# Side-chain replacements in a minibinder against glyoxylate reductase/hydroxypyruvate reductase

The target is glyoxylate reductase/hydroxypyruvate reductase from Aculeata.

Target sequence: MSLKLKGEESRSGTRRVASAAVAEIAILLMLSAARRAYEGRTLLEQNQVKRGPQWLWTNRLGQELRGSTVGIFGLGHIGQTIVKRLVAFEVERFIYTGHSRKKEGDELGATFVSFDDLLKQSDYLVVAAPLTNETKGLFDDSVFDKMKKTSIFVNIARGQIVNTDSLVRALRNKKIFAAGLDVTDPEPLSPDHELLKLPNAEIIPHLGSATIKTRNDMSTIAAQNILHGLEGKPLVYSL

Starting binder sequence: EEERLYKEMEKLAKEFEGDGFNPEDLLEWAKETFKNVIKILKKRGVKISDKDEIEIFKIVLKMIIDEESDF

Predicted starting complex, target first:
Amino acid sequence: MSLKLKGEESRSGTRRVASAAVAEIAILLMLSAARRAYEGRTLLEQNQVKRGPQWLWTNRLGQELRGSTVGIFGLGHIGQTIVKRLVAFEVERFIYTGHSRKKEGDELGATFVSFDDLLKQSDYLVVAAPLTNETKGLFDDSVFDKMKKTSIFVNIARGQIVNTDSLVRALRNKKIFAAGLDVTDPEPLSPDHELLKLPNAEIIPHLGSATIKTRNDMSTIAAQNILHGLEGKPLVYSL
Amino acid sequence: EEERLYKEMEKLAKEFEGDGFNPEDLLEWAKETFKNVIKILKKRGVKISDKDEIEIFKIVLKMIIDEESDF
């Protein structure tokens, strides 16, 4: 038997099984970081929420996507999917950066900007770029220093794109408002890791594609690709 | 045999550790997907040899890596 994947080179997006699920996780992290959902749950569990005029609502005002600038680092298929979904949230402006301007960005109404402008202008900054020699450790102290103090940083791509110690410092010193992380460096984080102690760090354990539908679809597509590879041969191998 | 197949699966999953994947998590995911693919192929009447199983696992693993790396 000679198996060969009939992998079409990716064009825009109709064969990408995980993009919708990952985009949902990106949005979950944007929303939960902006509202500090884990901190709220932790305060309830620790009996730190009190009734009356000292209710924590005035001390826990979050941010919303409506009217914001959303910056995407890496406008590949996942980044494009995130933009498409966020239109419904009444985001005011989408900006992105990468190696070059993309026609897909123009079609989505997203503006290609420099990396520096991405840092300075984003209310939400979502990392959706591959790990390369150029992106490894790219988000360091100098990068976080350029971001808005009110910004929300989300990473759903690869943990090694971020210098973890720099992110800890940025969150602790409130150089940025909050972070939402599906990925970290290392993975998994030890239970004692400082990121897990920061009230403005929303962290989940690499769940981007982990849904029943996505995993079933991956099995179906893999089987379909294998069957297509067999088209020139009987379905029953008499070897 | 099954032990040889499992050992080869572990070896293949470890090849992607440098791509930011935890090999044990990748291996378990790929094994579950592989099991489902085998079930689908057998329902379609495909006969699967031990050599075919290794090739199918490689296809599954590559698809998982491609989907997780497509940013």

All structures here are computed, so read each effect on binding as a prediction rather than a measurement.

## 1. L41I/M63V/E68M

Each mutant is compared with the template, the best design so far, initially the starting binder. Here binder Leu41 rests on target Ile226 and Leu227, Met63 lies against target Met218 and Ala222, and Glu68 hydrogen-bonds to target Ser209 and Arg158.

The L41I/M63V/E68M mutant is predicted to bind less tightly than the template. Ile41 loses target Leu227, Val63 loses target Met218, and Met68 gives up the bond to target Ser209. Shorter reach and lost polar pairing may both contribute.

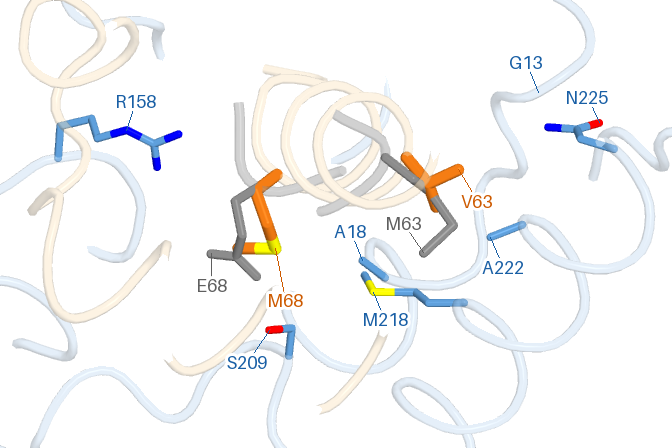
E68M and M63V, with old side chains in gray and new ones in orange, near target Arg158, Ser209, Met218 and Ala222 in blue. Only one of the repeated predictions is pictured each time, with dashes for its possible hydrogen bonds; the text follows the consensus of the predictions, so the two can differ.

## 2. R44L/E67Q/F71I

Binder Arg44 touches target Leu227, Glu67 hydrogen-bonds to the backbone of target Val17 and Ala18, and Phe71 nestles among target residues including Ile78, Pro130 and Arg158.

In the prediction, R44L/E67Q/F71I neither helps nor hurts binding, so the template stays. Leu44 makes little contact, but Gln67 keeps the backbone bonds, and the main chain of Ile71 bonds to that of target Gly76 and His77. Hydrogen bonding may matter more than charge at binder position 67.

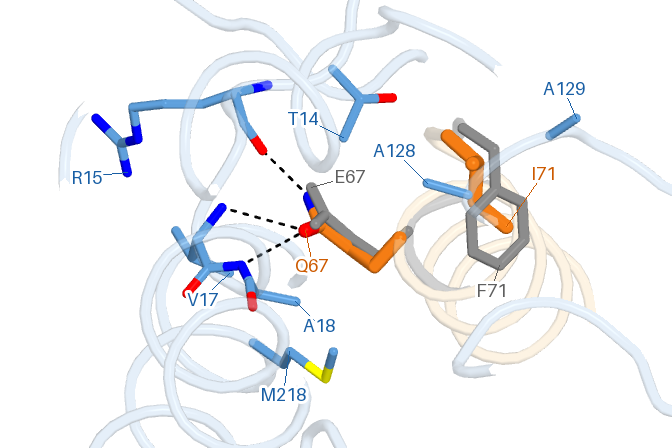
F71I and E67Q beside target Val17, Ala18, Ala128 and Ala129.

## 3. I40A/K47F

Binder Ile40, in helix 2, sits against target Ser219 and Ala223, while Lys47, in a loop, touches target Val236.

The I40A/K47F mutant is expected to bind far less strongly. Ala40 only grazes target Ala223, and Phe47 finds no lasting partner. Alanine probably leaves a gap between the helices, although the lost loop contact may share the blame.

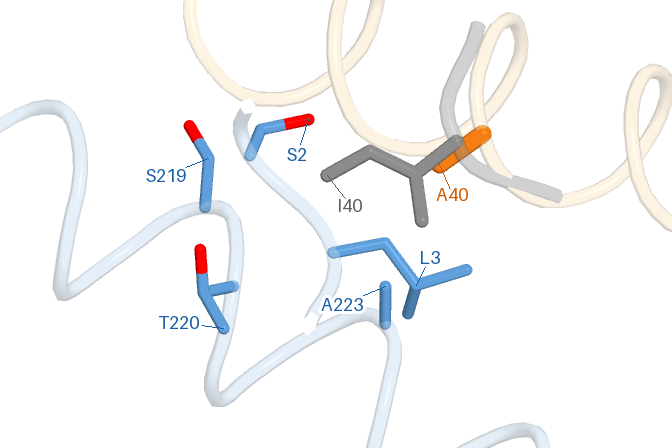
I40A opposite target Ser219, Thr220 and Ala223.

## 4. I59F/D66A

In the binder's helix 3, Ile59 contacts target Leu5 and Ile226, whereas Asp66 has no stable contact with the target.

The I59F/D66A mutant is predicted to bind more tightly and becomes the template. Phe59 spans target Leu5, Ala222, Asn225 and Leu239, and Ala66 brushes target Tyr237. Nearby, binder Met63 gains target Ile221 and Tyr237, and binder Lys62 gains target Leu239. The ring plausibly fills this largely nonpolar patch better, though removing the aspartate may also help.

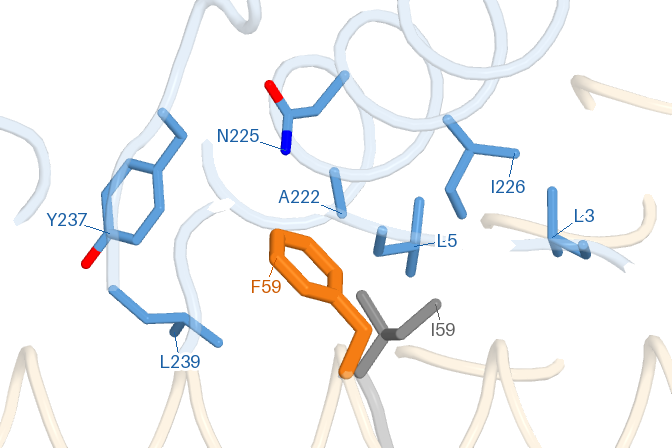
I59F among target Leu5, Ala222, Asn225 and Leu239.

## 5. W29A/K62N

Binder Trp29 covers target Arg215 and Met218. Binder Lys62 touches target Leu239 and forms a salt bridge with target Glu8.

Together, W29A/K62N greatly hurts modelled binding. Ala29 hardly reaches target Arg215, while Asn62 turns to target Gly7 and Arg11, hydrogen-bonding to the latter. That bond apparently cannot repay the combined loss of a broad aromatic surface and a charge pair.

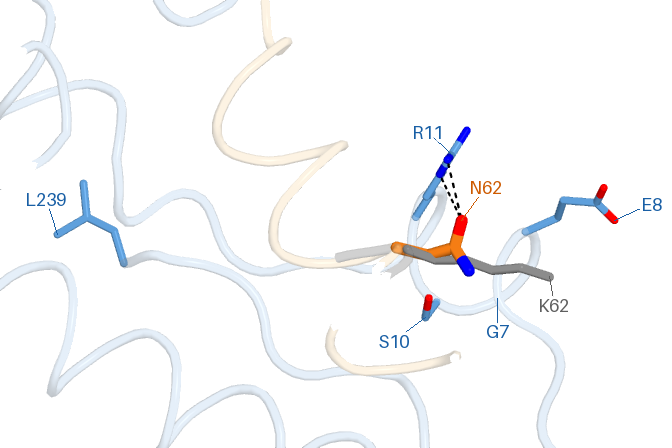
K62N near target Gly7, Glu8, Arg11 and Leu239.

## 6. V37Q/I40M/K62N

Binder Val37 meets target Ser219 and Ala223, Ile40 meets the same alanine, and Lys62 contacts target Glu8 and Leu239.

The V37Q/I40M/K62N mutant is expected to bind much less strongly. It cannot be placed reliably on the target, so its contacts are unknown. One possibility is that the longer glutamine and methionine fit poorly where the helices approach closely.

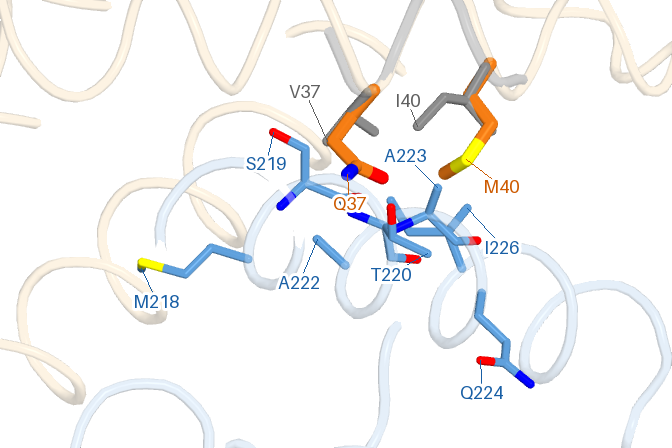
V37Q and I40M laid onto the template's pose, beside target Ser219, Ala222 and Ala223.

## 7. W29D/F59L

Binder Trp29 lies on target Arg215 and Met218, and binder Phe59 on target Leu5, Ala222, Asn225 and Leu239.

The W29D/F59L mutant has a lower predicted affinity than the template. Asp29 scarcely meets target Arg215 despite their opposite charges, and Leu59 touches only target Ile226 and Leu239. Lost aromatic packing is the likely cause, though the cost cannot be divided between the replacements.

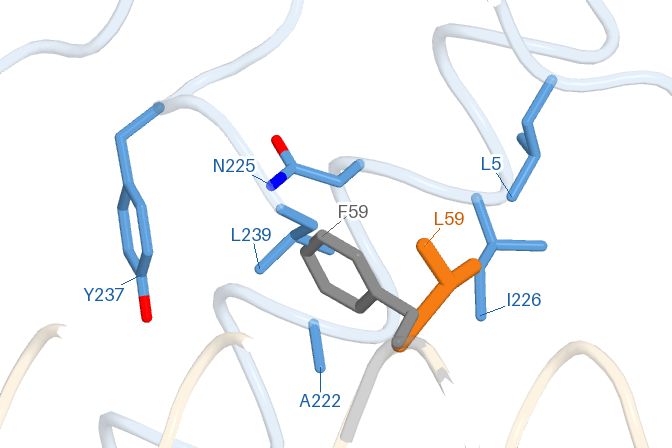
F59L with target Leu5, Ala222, Ile226 and Leu239.

## 8. D25Y/S49N/F71H

Binder Asp25 has no persistent target partner, Ser49 just brushes target Met1, and Phe71 occupies the patch around target Ile78, Pro130 and Arg158.

In the model, D25Y/S49N/F71H helps binding, and this mutant becomes the template. Tyr25 rests against target His206 and hydrogen-bonds to it, Asn49 remains marginal, and His71 keeps only target Pro130. The binder loop also engages, with Gly20 and Phe21 reaching target Arg158 and Asn22 bonding to the backbone of target Glu187. These gains seem to outweigh the lost terminal packing, but no replacement can be credited alone.

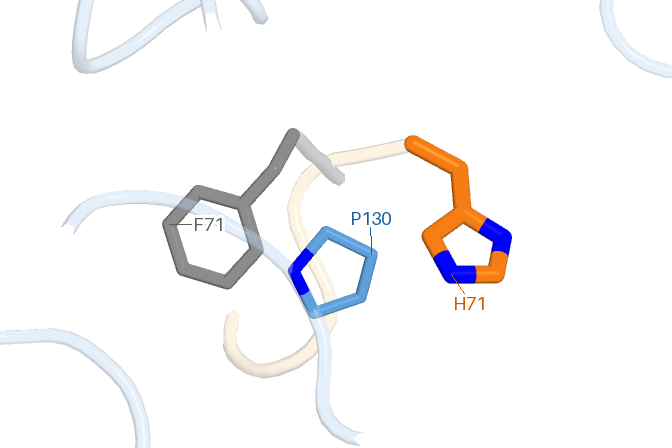
F71H beside target Pro130, with the old binder laid onto the new pose.

## 9. V37A/M63L/E67W

Binder Val37 touches target Ser219 and Ala223, and Met63 sits among target Met218, Ile221, Ala222 and Tyr237. Binder Glu67 hydrogen-bonds to that tyrosine and to the backbone of target Val17 and Ala18.

The V37A/M63L/E67W mutant is expected to bind less strongly. Ala37 contacts target Ala222 and Ala223, Leu63 retains only target Ala222, and Trp67 packs without the former hydrogen bonds. Bulk is probably a poor substitute for those bonds, and branched leucine may fit less well than flexible methionine.

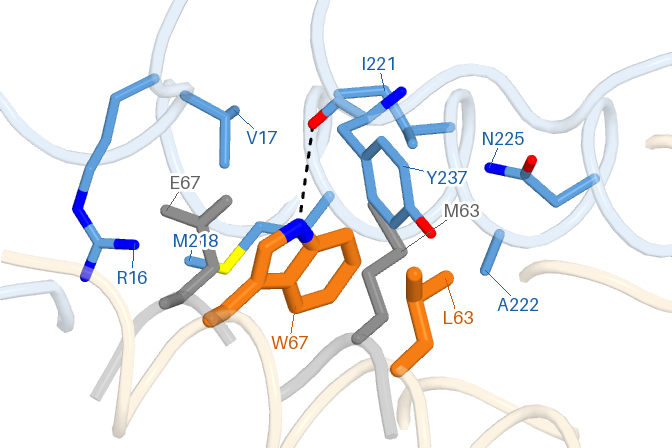
E67W and M63L near target Val17, Met218, Ile221 and Ala222.

## 10. T33V/M63V

Binder Thr33 lies against target Met218 and Ser219, while Met63 reaches target Met218, Ile221, Ala222 and Tyr237.

The T33V/M63V mutant is computed to bind less tightly than the template. Val33 keeps its partners and adds a backbone hydrogen bond to target Ser219, but Val63 holds only target Tyr237. Suspicion falls on binder position 63, where every branched replacement has shed contacts, although always alongside other changes.

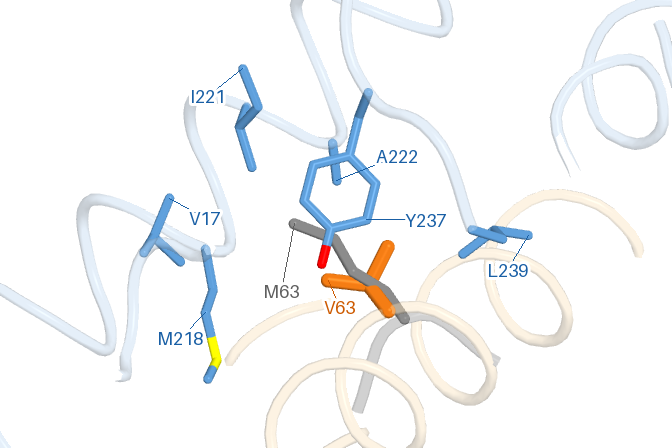
M63V among target Met218, Ile221, Ala222 and Tyr237.

## 11. D19E/V46L

Both replacements lie in binder loops. Asp19 hydrogen-bonds through its backbone to target Arg158, and Val46 touches target Leu230.

D19E/V46L leaves predicted binding about the same and is not carried forward. Glu19 preserves the bond, as suits a main-chain interaction. Leu46 adds target Leu227, while binder Gly20 loses its bond to target Arg158. These changes may cancel, or each may matter little.

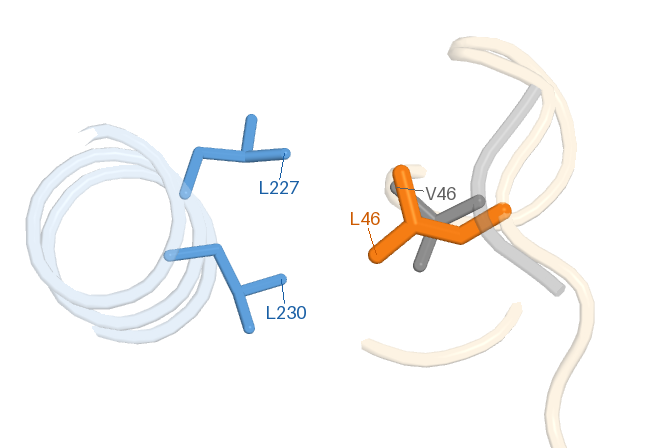
V46L beside target Leu227 and Leu230.

## 12. I40S/R44K/E68M

Binder Ile40 rests on target Ser219 and Ala223, Arg44 leans on target Leu227, and Glu68 hydrogen-bonds to target His206.

Weaker binding is expected of the I40S/R44K/E68M mutant. Lys44 keeps its partner, but Ser40 only skims target Ala223. Met68 bonds through its backbone to target Arg158, and target His206 loses its hydrogen bonds to binder positions 25 and 68. Both an underfilled helix contact and the lost polar bonds could be responsible.

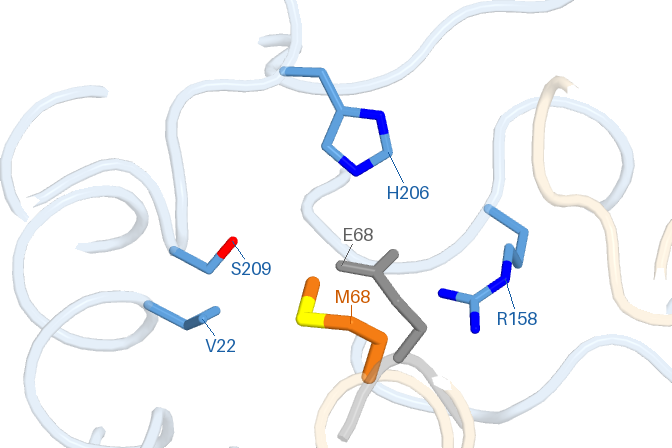
E68M near target Arg158, His206 and Ser209.

## 13. G20D/D52I

Binder Gly20 makes a backbone hydrogen bond to target Arg158, and Asp52 contacts target Leu3.

The G20D/D52I mutant is predicted to bind less tightly than the template. Asp20 gains a salt bridge to target Arg158 and touches target Leu131, while Ile52 stays on target Leu3. However, binder Asn22 loses its bond to target Glu187, and binder Tyr25 leaves target His206 for Arg215. Replacing a flexible glycine may shift the loop at a cost greater than the salt bridge returns.

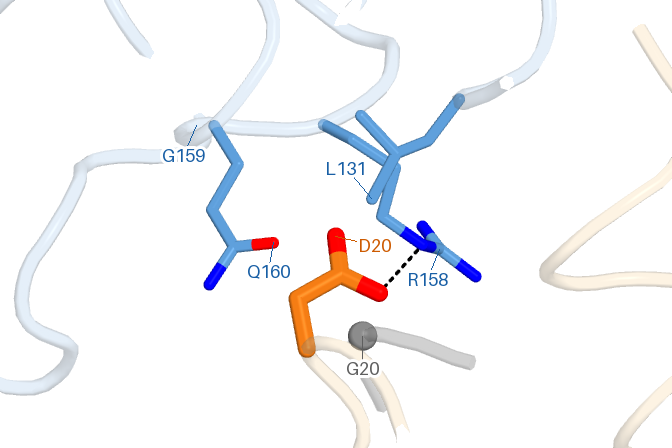
G20D beside target Leu131, Arg158 and Gln160.

## 14. T33V/E67V

Binder Thr33 contacts target Met218 and Ser219, and Glu67 hydrogen-bonds to target Val17, Ala18 and Tyr237.

When modelled, T33V/E67V hurts binding. Val33 retains target Ser219 and bonds to it through the backbone, but Val67 makes only glancing contacts. Valine's side chain cannot hydrogen-bond to the target backbone as glutamate and glutamine do, which is a likely reason. T33V, present in another mutant predicted to be weaker, may also contribute.

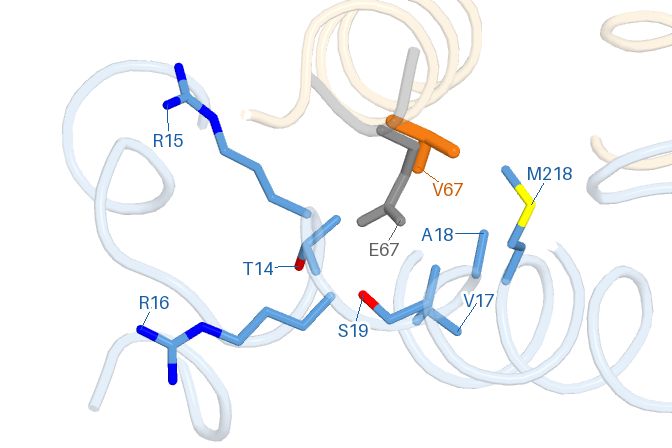
E67V near target Arg16, Val17, Ala18 and Met218.

## 15. D19W/D52M/I56L

The backbone of binder Asp19 bonds to target Arg158. Binder Asp52 and Ile56 both touch target Leu3, with Ile56 also meeting target Ile226.

The D19W/D52M/I56L mutant is expected to bind less strongly. Trp19 loses the bond and merely grazes target Leu131, Met52 moves to target Met1, and Leu56 keeps only target Ile226. Releasing target Leu3 and disturbing the binder loop probably outweigh a new salt bridge between binder Glu68 and target Arg158.

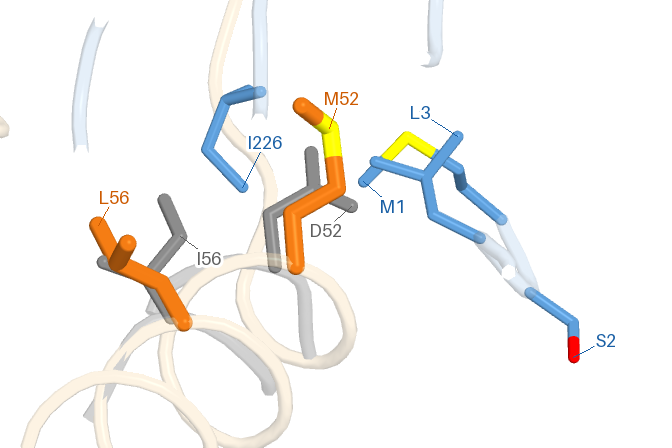
I56L and D52M with target Met1, Leu3 and Ile226.

## 16. N22E/D70A

Binder Asn22 hydrogen-bonds to the backbone of target Glu187, and Asp70 to the backbone of target His77 and Ile78, where a helix begins.

The N22E/D70A mutant has a lower computed affinity than the template. Both new side chains lose these bonds and make only faint contact. Glu22 may be repelled by target Glu187, and alanine lacks the carboxylate that suits the exposed amide groups at the start of a helix.

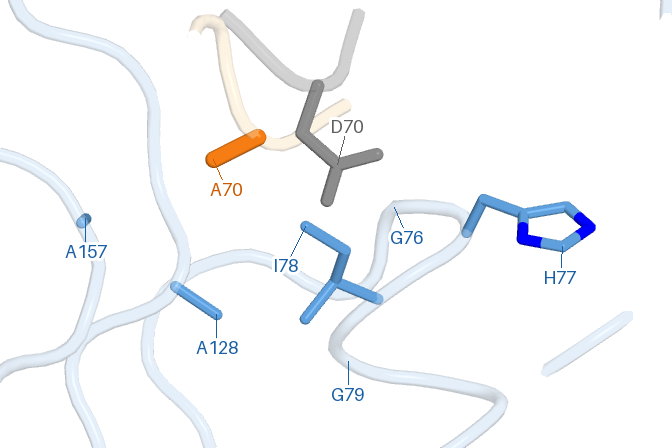
D70A beside target Gly76, His77, Ile78 and Ala128.

## 17. V37E/I40N/E68K

Binder Val37 and Ile40 both press against target Ser219 and Ala223, while Glu68 bonds to target His206.

V37E/I40N/E68K severely hurts predicted binding. No trustworthy bound arrangement emerges, so contacts cannot explain the result. Burying charged and polar groups between the helices would plausibly be costly, and the charge reversal at binder position 68 may add to that.

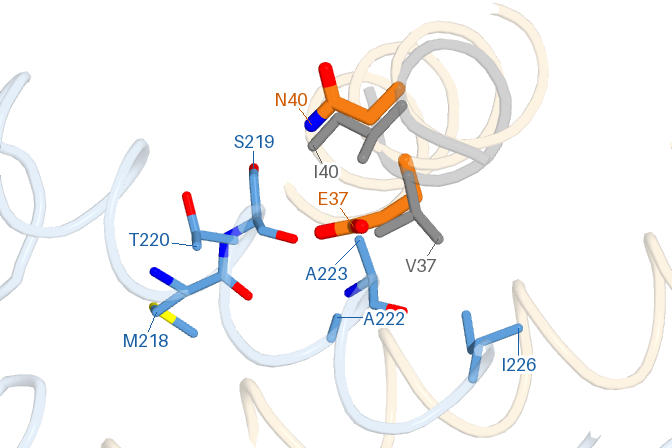
V37E and I40N laid onto the template's pose, opposite target Ser219, Ala222 and Ala223.

## What this target wants from a binder

The best design is mutant 8, which carries D25Y/S49N/I59F/D66A/F71H and is predicted to bind far better than the starting binder.

Final sequence: EEERLYKEMEKLAKEFEGDGFNPEYLLEWAKETFKNVIKILKKRGVKINDKDEIEIFKFVLKMIIAEESDH

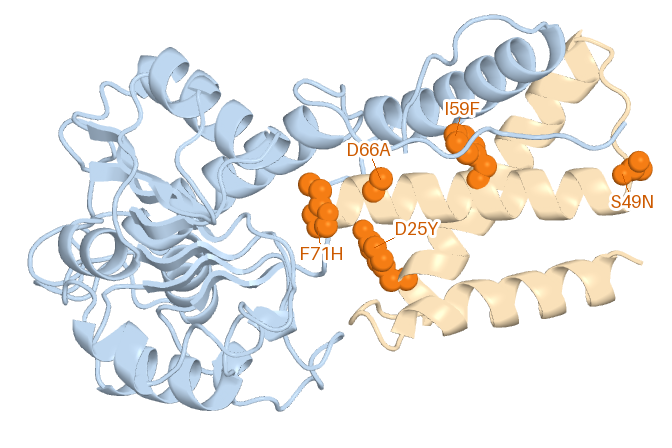
The whole final complex, with the target pale blue, the binder pale orange and the side chains that differ from the start as orange spheres.

The predictions favor a mostly nonpolar binder face along the target helix from Arg215 to Leu230. On the binder, this means aromatic Trp29 and Phe59, branched Val37, Ile40, Leu41 and Ile56, and long, flexible Met63.

Around that face, they favor hydrogen-bonding side chains: glutamate or glutamine at binder position 67, together with Asn22 and Asp70, for exposed target backbone, and Tyr25 and Glu68 for target His206. Binder positions 46, 49 and 71 appear more tolerant.

They disfavor small side chains at binder positions 29 and 40, polar ones at 37 and 40, branched ones at 63 and nonpolar ones at 67 and 70. Giving up binder Gly20 for a salt bridge also looks unrewarding. Because every mutant combines replacements, each of these preferences remains an inference.